# Side-chain changes in an antibody Fv against a Bacillus DUF2642 protein

The starting design is an antibody Fv of 232 residues, modelled against the strands and adjoining loops of a Bacillus DUF2642 domain-containing protein. Its heavy chain covers a largely nonpolar surface, while its light chain meets several acidic side chains. All structures are computer-generated, and all effects on binding are predicted from them rather than measured.

Target sequence: MEKNYEPRPLTELGDLIGQAILIVCEHGAFEGGLKDISREDIHIEVGEGQVIAVDRSVLDEDLTELYVVEV

Starting design: VH: EVQLVQSGAEVKKPGSSVKVSCKASGGIFDDSRVSWVRQAPGQGLEWMGGILLDYGITNYAQKFQGRVTITADESTSTAYMELSSLRSEDTAVYYCARSPKSHVWLLDSWGQGTLVTVSS VL: NFMLTQPHSVSESPGKTVTISCTRSSGNVESSSYYWYQQRPGSAPTTVIYRNSNRPSGVPDRFSGSIDSSSNSASLTISGLKTEDEADYYCQSYDSSTRAFVFGGGTKLTVL

Predicted structure:
């Protein structure tokens, strides 16, 4: 299955809860299902039952790219 | 470590195209990004574009949008940059450079450069 | 979208200290990270500073990087100058609004 990556402004992140996303920032790239956004973290499901927390402070608007992943 | 080996120098006529290759050797083609940066004689470094290897996502500098195409072939560990509608001001050394997965915006390994001369 | 401005040239004597500035034209310098490359004649660039102030393995500790929000600039400082430091130096950052890498114009360092 070919994936398509559609860029979105980081300000739209809250609208993407429940969707597959890719975040590219200075420290790496994180692809998975956007589960939740808290005050301190965003939570991304990267595997079955595996959720990682990405600190919101590393998501600088000038250094972060956000994509919606479409199959 | 990983070395980037580029294709040889080329002499081109105005209006033609050039395709420069960049092959990773001596290591694993697992970096985050390959970028293309050019340098005209006596001038500074100018980023042309890049490709995010695991995702196939390309980004191009606005100046080159519509004239440049960057691709990668994971099976041969080779990236390509094609520049069309060449003009004399495109005469430059063209570098490929790789970004590690841990520092997505760093260009930490550079190819040797490929001189492209555009002359009438 | 922003530009990075460097002095065209700087010079200083062996053993002294030089600072090369990299001034951001718009937006806050602190909202991005800055990378510094050394390029000797006829050679590809090599990294001397990444993410503002970090040195790759093999780069002497007399190379340092910093950010100054009051001047909206990043800086490369080279202390204990040696003749082998004579090279062109480029700063670089990334602009997510244009999804493009941004290079400064480059600075020729002469060690006299």
């Amino acid at each position: 299955m070919e994936k398509n990556y559609e860029p979105r402004p980081l300000t739209e992140l809250g609208d993407l809860i429940g969707q597959a996303i890719l975040i590219v920032c200075e420290h790496g790239a994180f692809e998975g299902g956007l589960k939740d956004i808290s005050r301190e973290d965003i939570h991304i499901e990267v595997g079955e039952g595996q959720v990682i927390a990405v600190d919101r402070s590393v998501l600088d608007e000038d250094l972060t790219e956000l994509y919606v992943v479409e199959v | 470590e990983v070395q980037l080996v580029q294709s040889g120098a080329e002499v081109k006529k105005p209006g033609s195209s050039v395709k420069v290759s960049c092959k990773a050797s001596g290591g694993i083609f697992d970096d985050s990004r390959v970028s293309w940066v050019r340098q005209a004689p006596g001038q500074g470094l100018e980023w042309m574009g890049g490709i995010l290897l695991d995702y196939g996502i390309t980004n191009y500098a606005q100046k080159f949008q519509g004239r440049v195409t960057i691709t990668a072939d994971e099976s041969t560990s080779t990236a390509y940059m094609e520049l069309s509608s060449l003009r004399s001001e495109d005469t430059a050394v063209y570098y490929c450079a790789r970004s590690p997965k841990s520092h997505v915006w760093l260009l930490d390994s550079w190819g040797q450069g490929t001189l492209v001369t555009v002359s009438s | 979208n922003f530009m990075l401005t460097q002095p065209h040239s700087v010079s200083e004597s062996p053993g002294k200290t030089v600072t090369i500035s990299c001034t951001r034209s718009s937006g806050n310098v602190e909202s991005s990270s800055y990378y510094w490359y050394q390029q000797r004649p006829g050679s590809a660039p090599t990294t001397v500073i990444y993410r503002n102030s970090n040195r790759p393995s093999g780069v002497p500790d007399r190379f340092s990087g910093s950010i100054d929000s009051s001047s909206n600039s990043a800086s490369l400082t080279i202390s204990g100058l040696k003749t082998e430091d004579e090279a062109d130096y480029y700063c670089q950052s990334y602009d997510s609004s244009t999804r493009a890498f941004v290079f400064g114009g480059g600075t020729k360092l002469t060690v006299l």

Binder residues carry the prefix H: or L: and are numbered sequentially along each chain; target residues have no prefix. H:Y55 and H:I57 lie against Y5, H:V104 pairs with the backbone of E26, and H:W105 reaches from V24 to L63. The light chain engages E26, D62 and E65. Each mutant is made from, and compared with, the best design so far, called the parent.

## H:Y55V

H:Y55, in CDR-H2, rests against Y5, L22 and A29. Think of its change to valine as a predicted downgrade to binding. The mutant cannot be placed reliably on the target, but valine is probably too short to cover this patch.

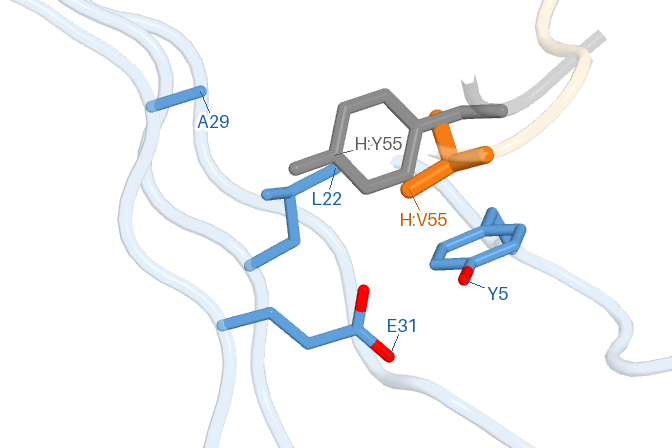
H:Y55V is shown with Y5, L22, A29 and E31, the old side chain in gray, the new in orange and target residues in blue. Each close-up shows one of several predicted models, with close polar atoms joined by dashes; the text counts only contacts that most of the models share.

## H:Y55L

Leucine now replaces the same tyrosine over Y5, L22 and A29. The H:Y55L mutant is expected to bind far less tightly than the parent. Its pose is also uncertain. Together, the two mutants suggest that hydrophobicity alone is insufficient here, and that the ring or its hydroxyl matters.

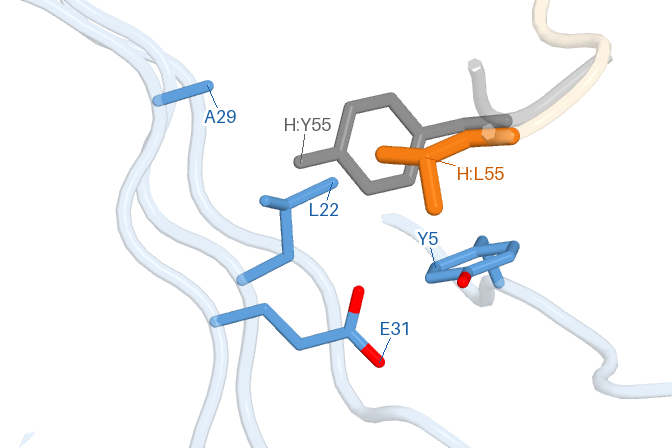
H:Y55L is shown beside target residues Y5, L22, A29 and E31.

## L:R99Y

L:R99, in CDR-L3, lies against P7 and Y67 and hydrogen-bonds to the latter. With tyrosine there, predicted affinity falls relative to the parent. The ring keeps both neighbours, reaches E65, and bonds to the backbone of R8 and L66. Elsewhere, however, H:V104 leaves G28, and hydrogen bonds to E26 and E61 disappear, so accommodating it may displace other loops.

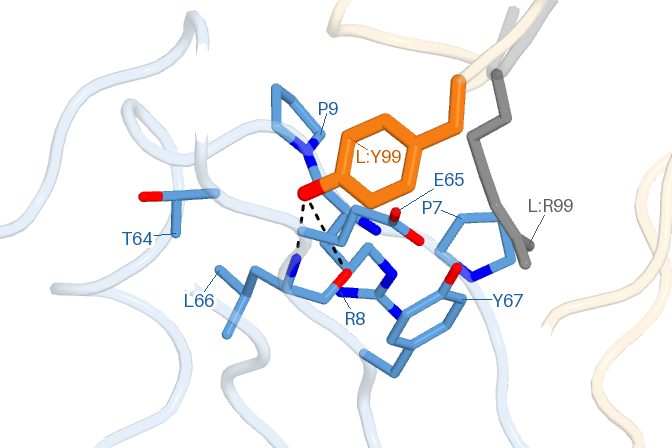
L:R99Y is shown near P7, R8, E65, L66 and Y67, with the old binder superimposed on the new pose.

## H:L52F/L:S33K/L:S96K

In the parent, H:L52 grazes V24, L:S33 hydrogen-bonds to E26, and L:S96 bonds to the backbone of E61 and D62. For the mutant with phenylalanine and two lysines in their places, computed affinity declines. H:F52 settles on V24, L:K33 on E26 and L63, and L:K96 reaches T64. Neither lysine forms a salt bridge, while H:V104 loses its backbone bond to E26 and L:R24 its bridge to D62. These losses may outweigh the gains, though no single change can be blamed.

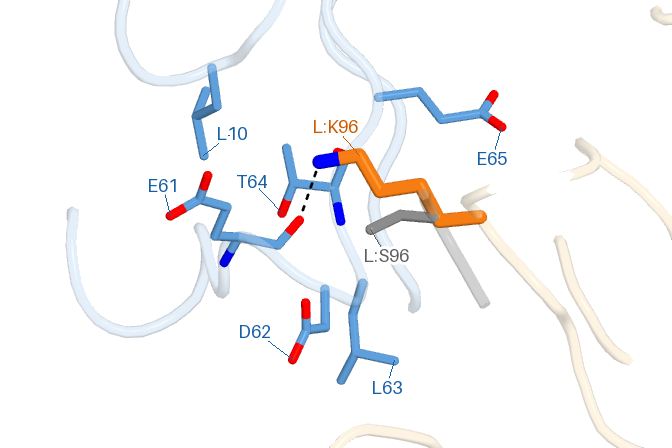
L:S96K is shown with L10 and the target segment from E61 to E65.

## H:I57Y

H:I57, in CDR-H2, sits against Y5 and Y67. Once tyrosine is introduced, the modelled interaction weakens greatly. No dependable structure emerges, but a plausible reading is that the two target rings leave too little room for another.

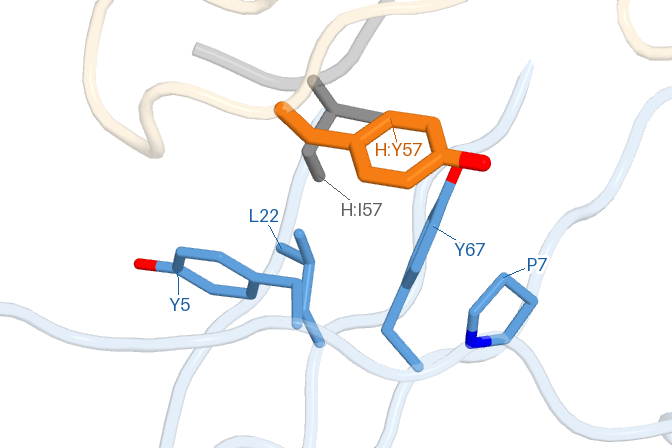
H:I57Y is shown among Y5, P7, L22 and Y67.

## H:K101Y

H:K101, in CDR-H3, only brushes H27 and G28. Think of tyrosine here as roughly neutral for predicted binding. It lies on G28 and A29, but H:V104 trades its G28 contact and E26 backbone bond for contact with V24. Gain and loss appear to cancel, and the lysine stays.

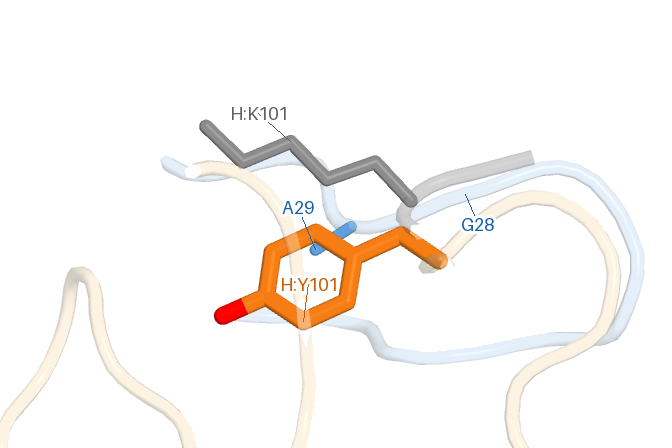
H:K101Y is shown next to G28 and A29.

## L:S33V

Valine removes the hydroxyl through which L:S33, in CDR-L1, bonds to E26. The mutant should, by prediction, bind about as well as the parent. Valine meets L63 instead, and this nonpolar contact may repay the lost bond. The change is not retained.

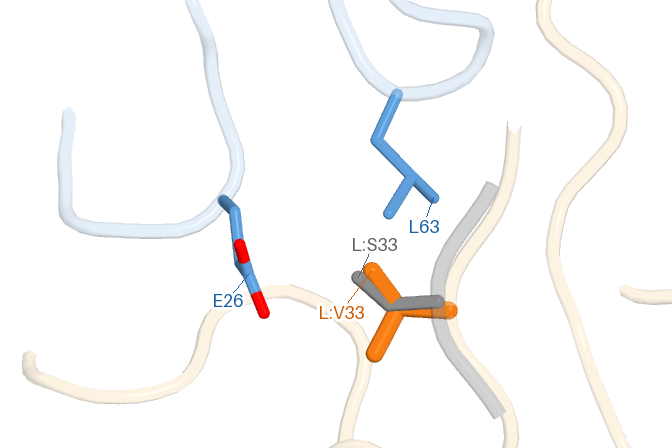
L:S33V is shown with E26 and L63.

## H:W105M

H:W105, in CDR-H3, contacts V24, E26, L63 and E65 and bonds to the L63 backbone. For the methionine mutant, computed affinity stays about level with the parent. Methionine touches only E26 and L63, but its long, flexible chain may fill enough of the space, and L:S31 gains a backbone bond to D62. Tryptophan remains in the parent.

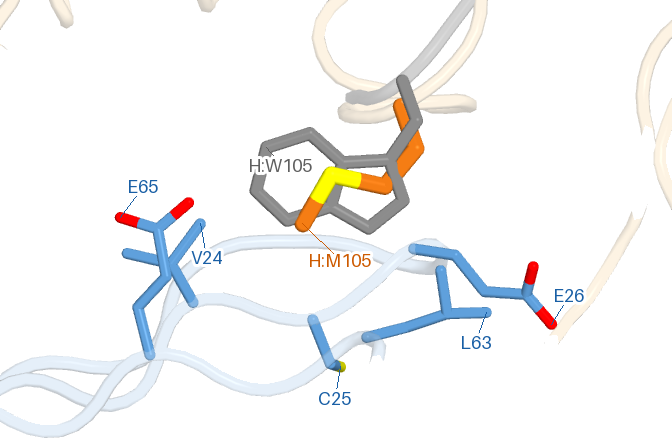
H:W105M is shown amid V24, C25, E26, L63 and E65.

## L:S96T

L:S96, in CDR-L3, touches D62 and bonds to the backbone there and at E61. For the threonine mutant, predicted affinity holds roughly steady. Threonine keeps a bond to the D62 backbone and adds contact with L63 and E65, apparently an even exchange for the bonds it gives up.

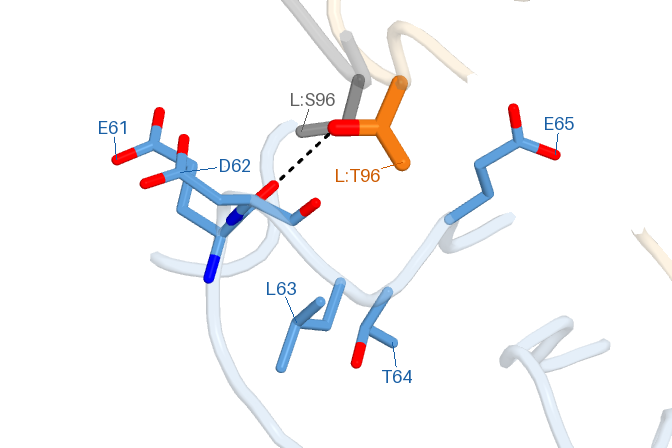
L:S96T is shown along the target segment from E61 to E65.

## L:S96I

Isoleucine replaces the same serine, leaving no hydroxyl beside E61 and D62. Once it is introduced, the modelled interaction persists at much the same strength. The side chain lies along D62 to E65 without hydrogen bonds, and L:R24 loses its salt bridge. Packing seems able to substitute for polar bonding here. Neither change at this position is carried forward.

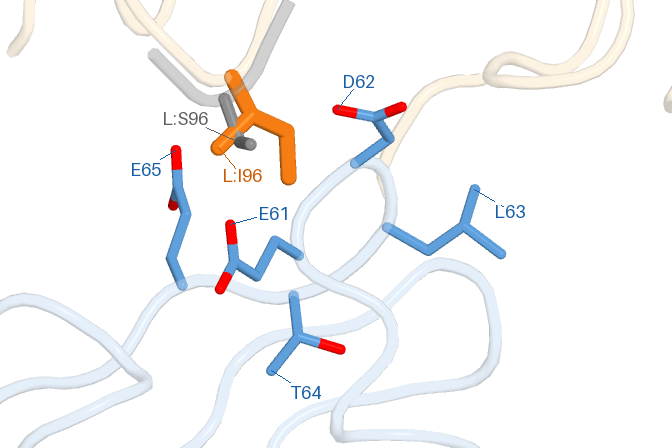
L:S96I is shown with E61, D62, L63, T64 and E65.

## H:I57W

Tryptophan takes the place of the isoleucine that contacts Y5 and Y67. Think of H:I57W as a large downgrade to predicted binding. As with tyrosine, the pose is unresolved, and both results fit a site too confined for a bulky aromatic.

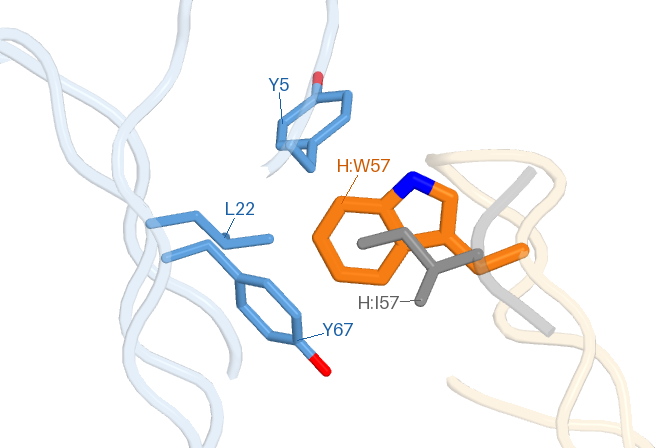
H:I57W is shown beside Y5, L22 and Y67.

## L:S31R

L:S31, in CDR-L1, touches D62 and hydrogen-bonds to it. The arginine mutant is expected to bind more tightly than the parent. L:R31 forms a salt bridge and a backbone bond with D62 and extends to the backbone of D60, although L:S96 loses contacts with E61 and D62. A long cationic side chain probably suits this acidic stretch better than serine does. This mutant becomes the parent.

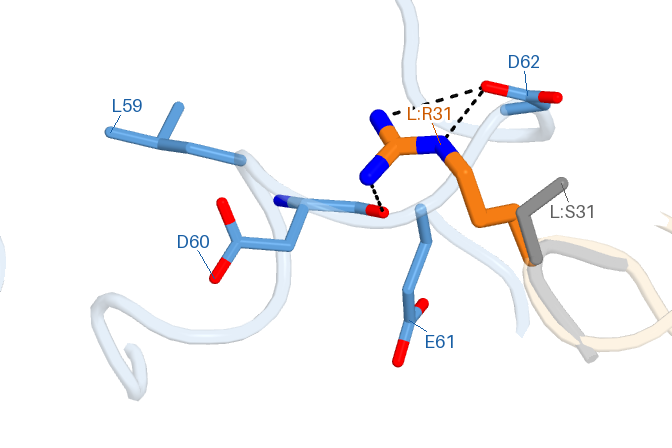
L:S31R is shown with L59, D60, E61 and D62.

## H:H103N/H:V104Y/L:Y94R

H:H103 skims E26, H:V104 touches G28 and pairs with the E26 backbone, and L:Y94, in CDR-L3, contacts L63 and bonds to E65. With asparagine, tyrosine and arginine in their respective places, predicted affinity rises relative to the parent.

H:N103 remains peripheral. H:Y104 preserves the backbone pairing while spreading over V24, G28 and A29, and L:R94 forms a salt bridge with E65. Broader packing and charge pairing are both plausible causes, but their contributions cannot be separated. All three changes are carried forward.

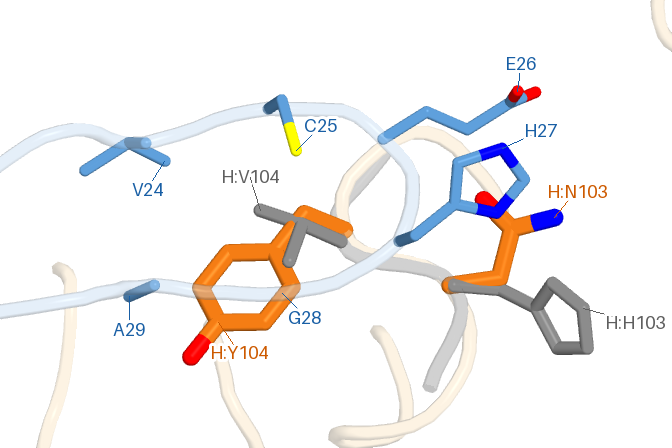
H:V104Y and H:H103N are shown against the target segment from V24 to A29.

## H:R33S

H:R33, in CDR-H1, has no persistent contact with the target. For the serine mutant, computed affinity improves. Serine makes no steady contact either, so direct interactions do not explain the result. H:W105 and L:R31 regain bonds to the target backbone while some other contacts lapse, suggesting that the smaller residue lets the loops settle differently. The change joins the parent.

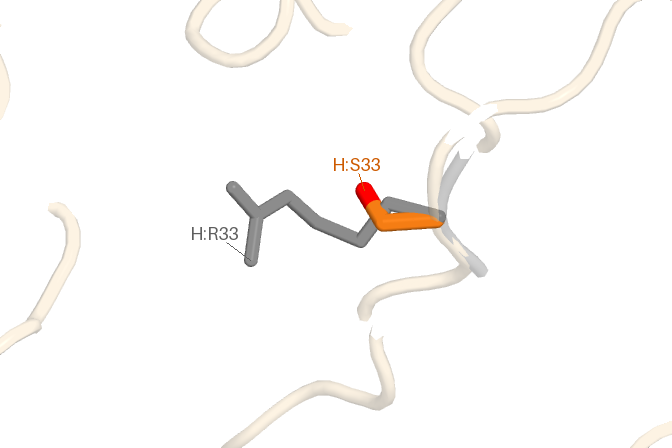
H:R33S is shown alone, with no target residue near enough to draw.

## H:N103R/H:Y104F/L:S33R

H:N103 lies at the fringe of E26, H:Y104 covers V24, G28 and A29, and L:S33 bonds to E26. Once arginine, phenylalanine and arginine replace them, the predicted interaction weakens sharply. H:R103 stays marginal, H:F104 keeps the tyrosine's contacts, and L:R33 bridges to E26 and touches L63. Meanwhile H:W105 loses its hold on L63, and L:R31 its bond to D60. Crowding near L63 is one possible cause, but no change is tested alone.

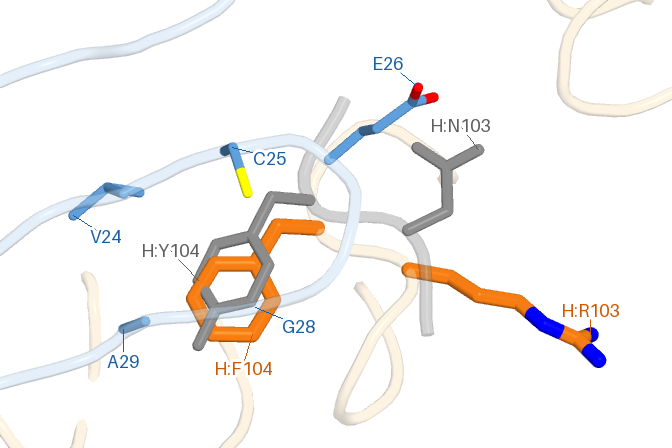
H:Y104F and H:N103R are shown with V24, C25, E26, G28 and A29.

## H:W105I

In the current parent, H:W105 touches V24, C25, E26, L63 and E65 and bonds to the L63 backbone. Think of isoleucine here as a downgrade to modelled binding. It contacts only E26, and H:L52 comes away from V24. Since methionine reaches L63 and is tolerated, albeit in an earlier parent, length may matter more than aromaticity. Tryptophan is kept.

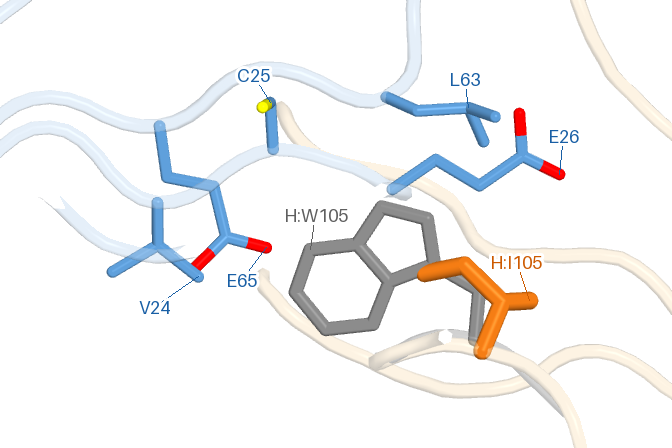
H:W105I is shown among V24, C25, E26, L63 and E65.

## The resulting design

The best design of the series carries H:R33S/H:H103N/H:V104Y/L:S31R/L:Y94R. Its interface is modelled with confidence, and it is predicted to bind far better than the start.

Final sequence: VH: EVQLVQSGAEVKKPGSSVKVSCKASGGIFDDSSVSWVRQAPGQGLEWMGGILLDYGITNYAQKFQGRVTITADESTSTAYMELSSLRSEDTAVYYCARSPKSNYWLLDSWGQGTLVTVSS VL: NFMLTQPHSVSESPGKTVTISCTRSSGNVERSSYYWYQQRPGSAPTTVIYRNSNRPSGVPDRFSGSIDSSSNSASLTISGLKTEDEADYYCQSRDSSTRAFVFGGGTKLTVL

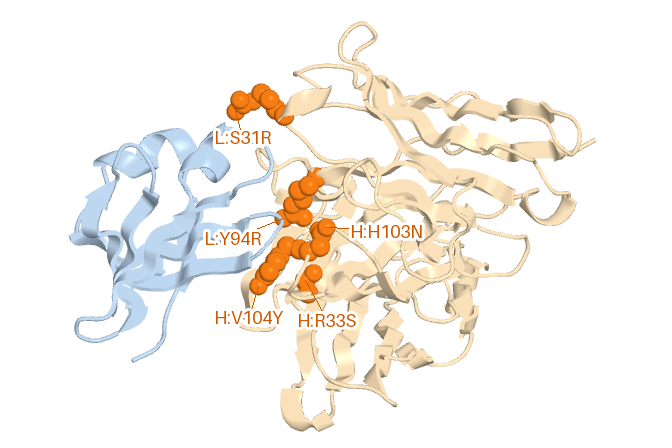
The whole complex is shown with the target in pale blue, the binder in pale orange and the side chains that differ from the start as orange spheres.

## What the target asks of a binder

On the heavy chain, the predictions favor hydrophobic side chains matched to their sites: tyrosine at H:55 over Y5, L22 and A29, compact isoleucine at H:57 against Y5 and Y67, and a residue at H:105 long enough to span E26 and L63. They also favor serine over arginine at H:33, outside the direct interface.

On the light chain, they favor arginine at L:31 facing D62, and arginine over tyrosine at L:99 beside P7 and Y67. Arginine at L:94 facing E65 and tyrosine at H:104, with its backbone paired to E26, are supported only as a set with H:N103. L:33 tolerates valine, and L:96 threonine or isoleucine, without gain.

The predictions disfavor valine or leucine at H:55, large aromatics at H:57 and isoleucine at H:105. Nor do they reward positive charge indiscriminately, acidic as the target is: both combinations that include a cation at L:33 fare worse. A new contact therefore has to be weighed against what it displaces elsewhere in the interface.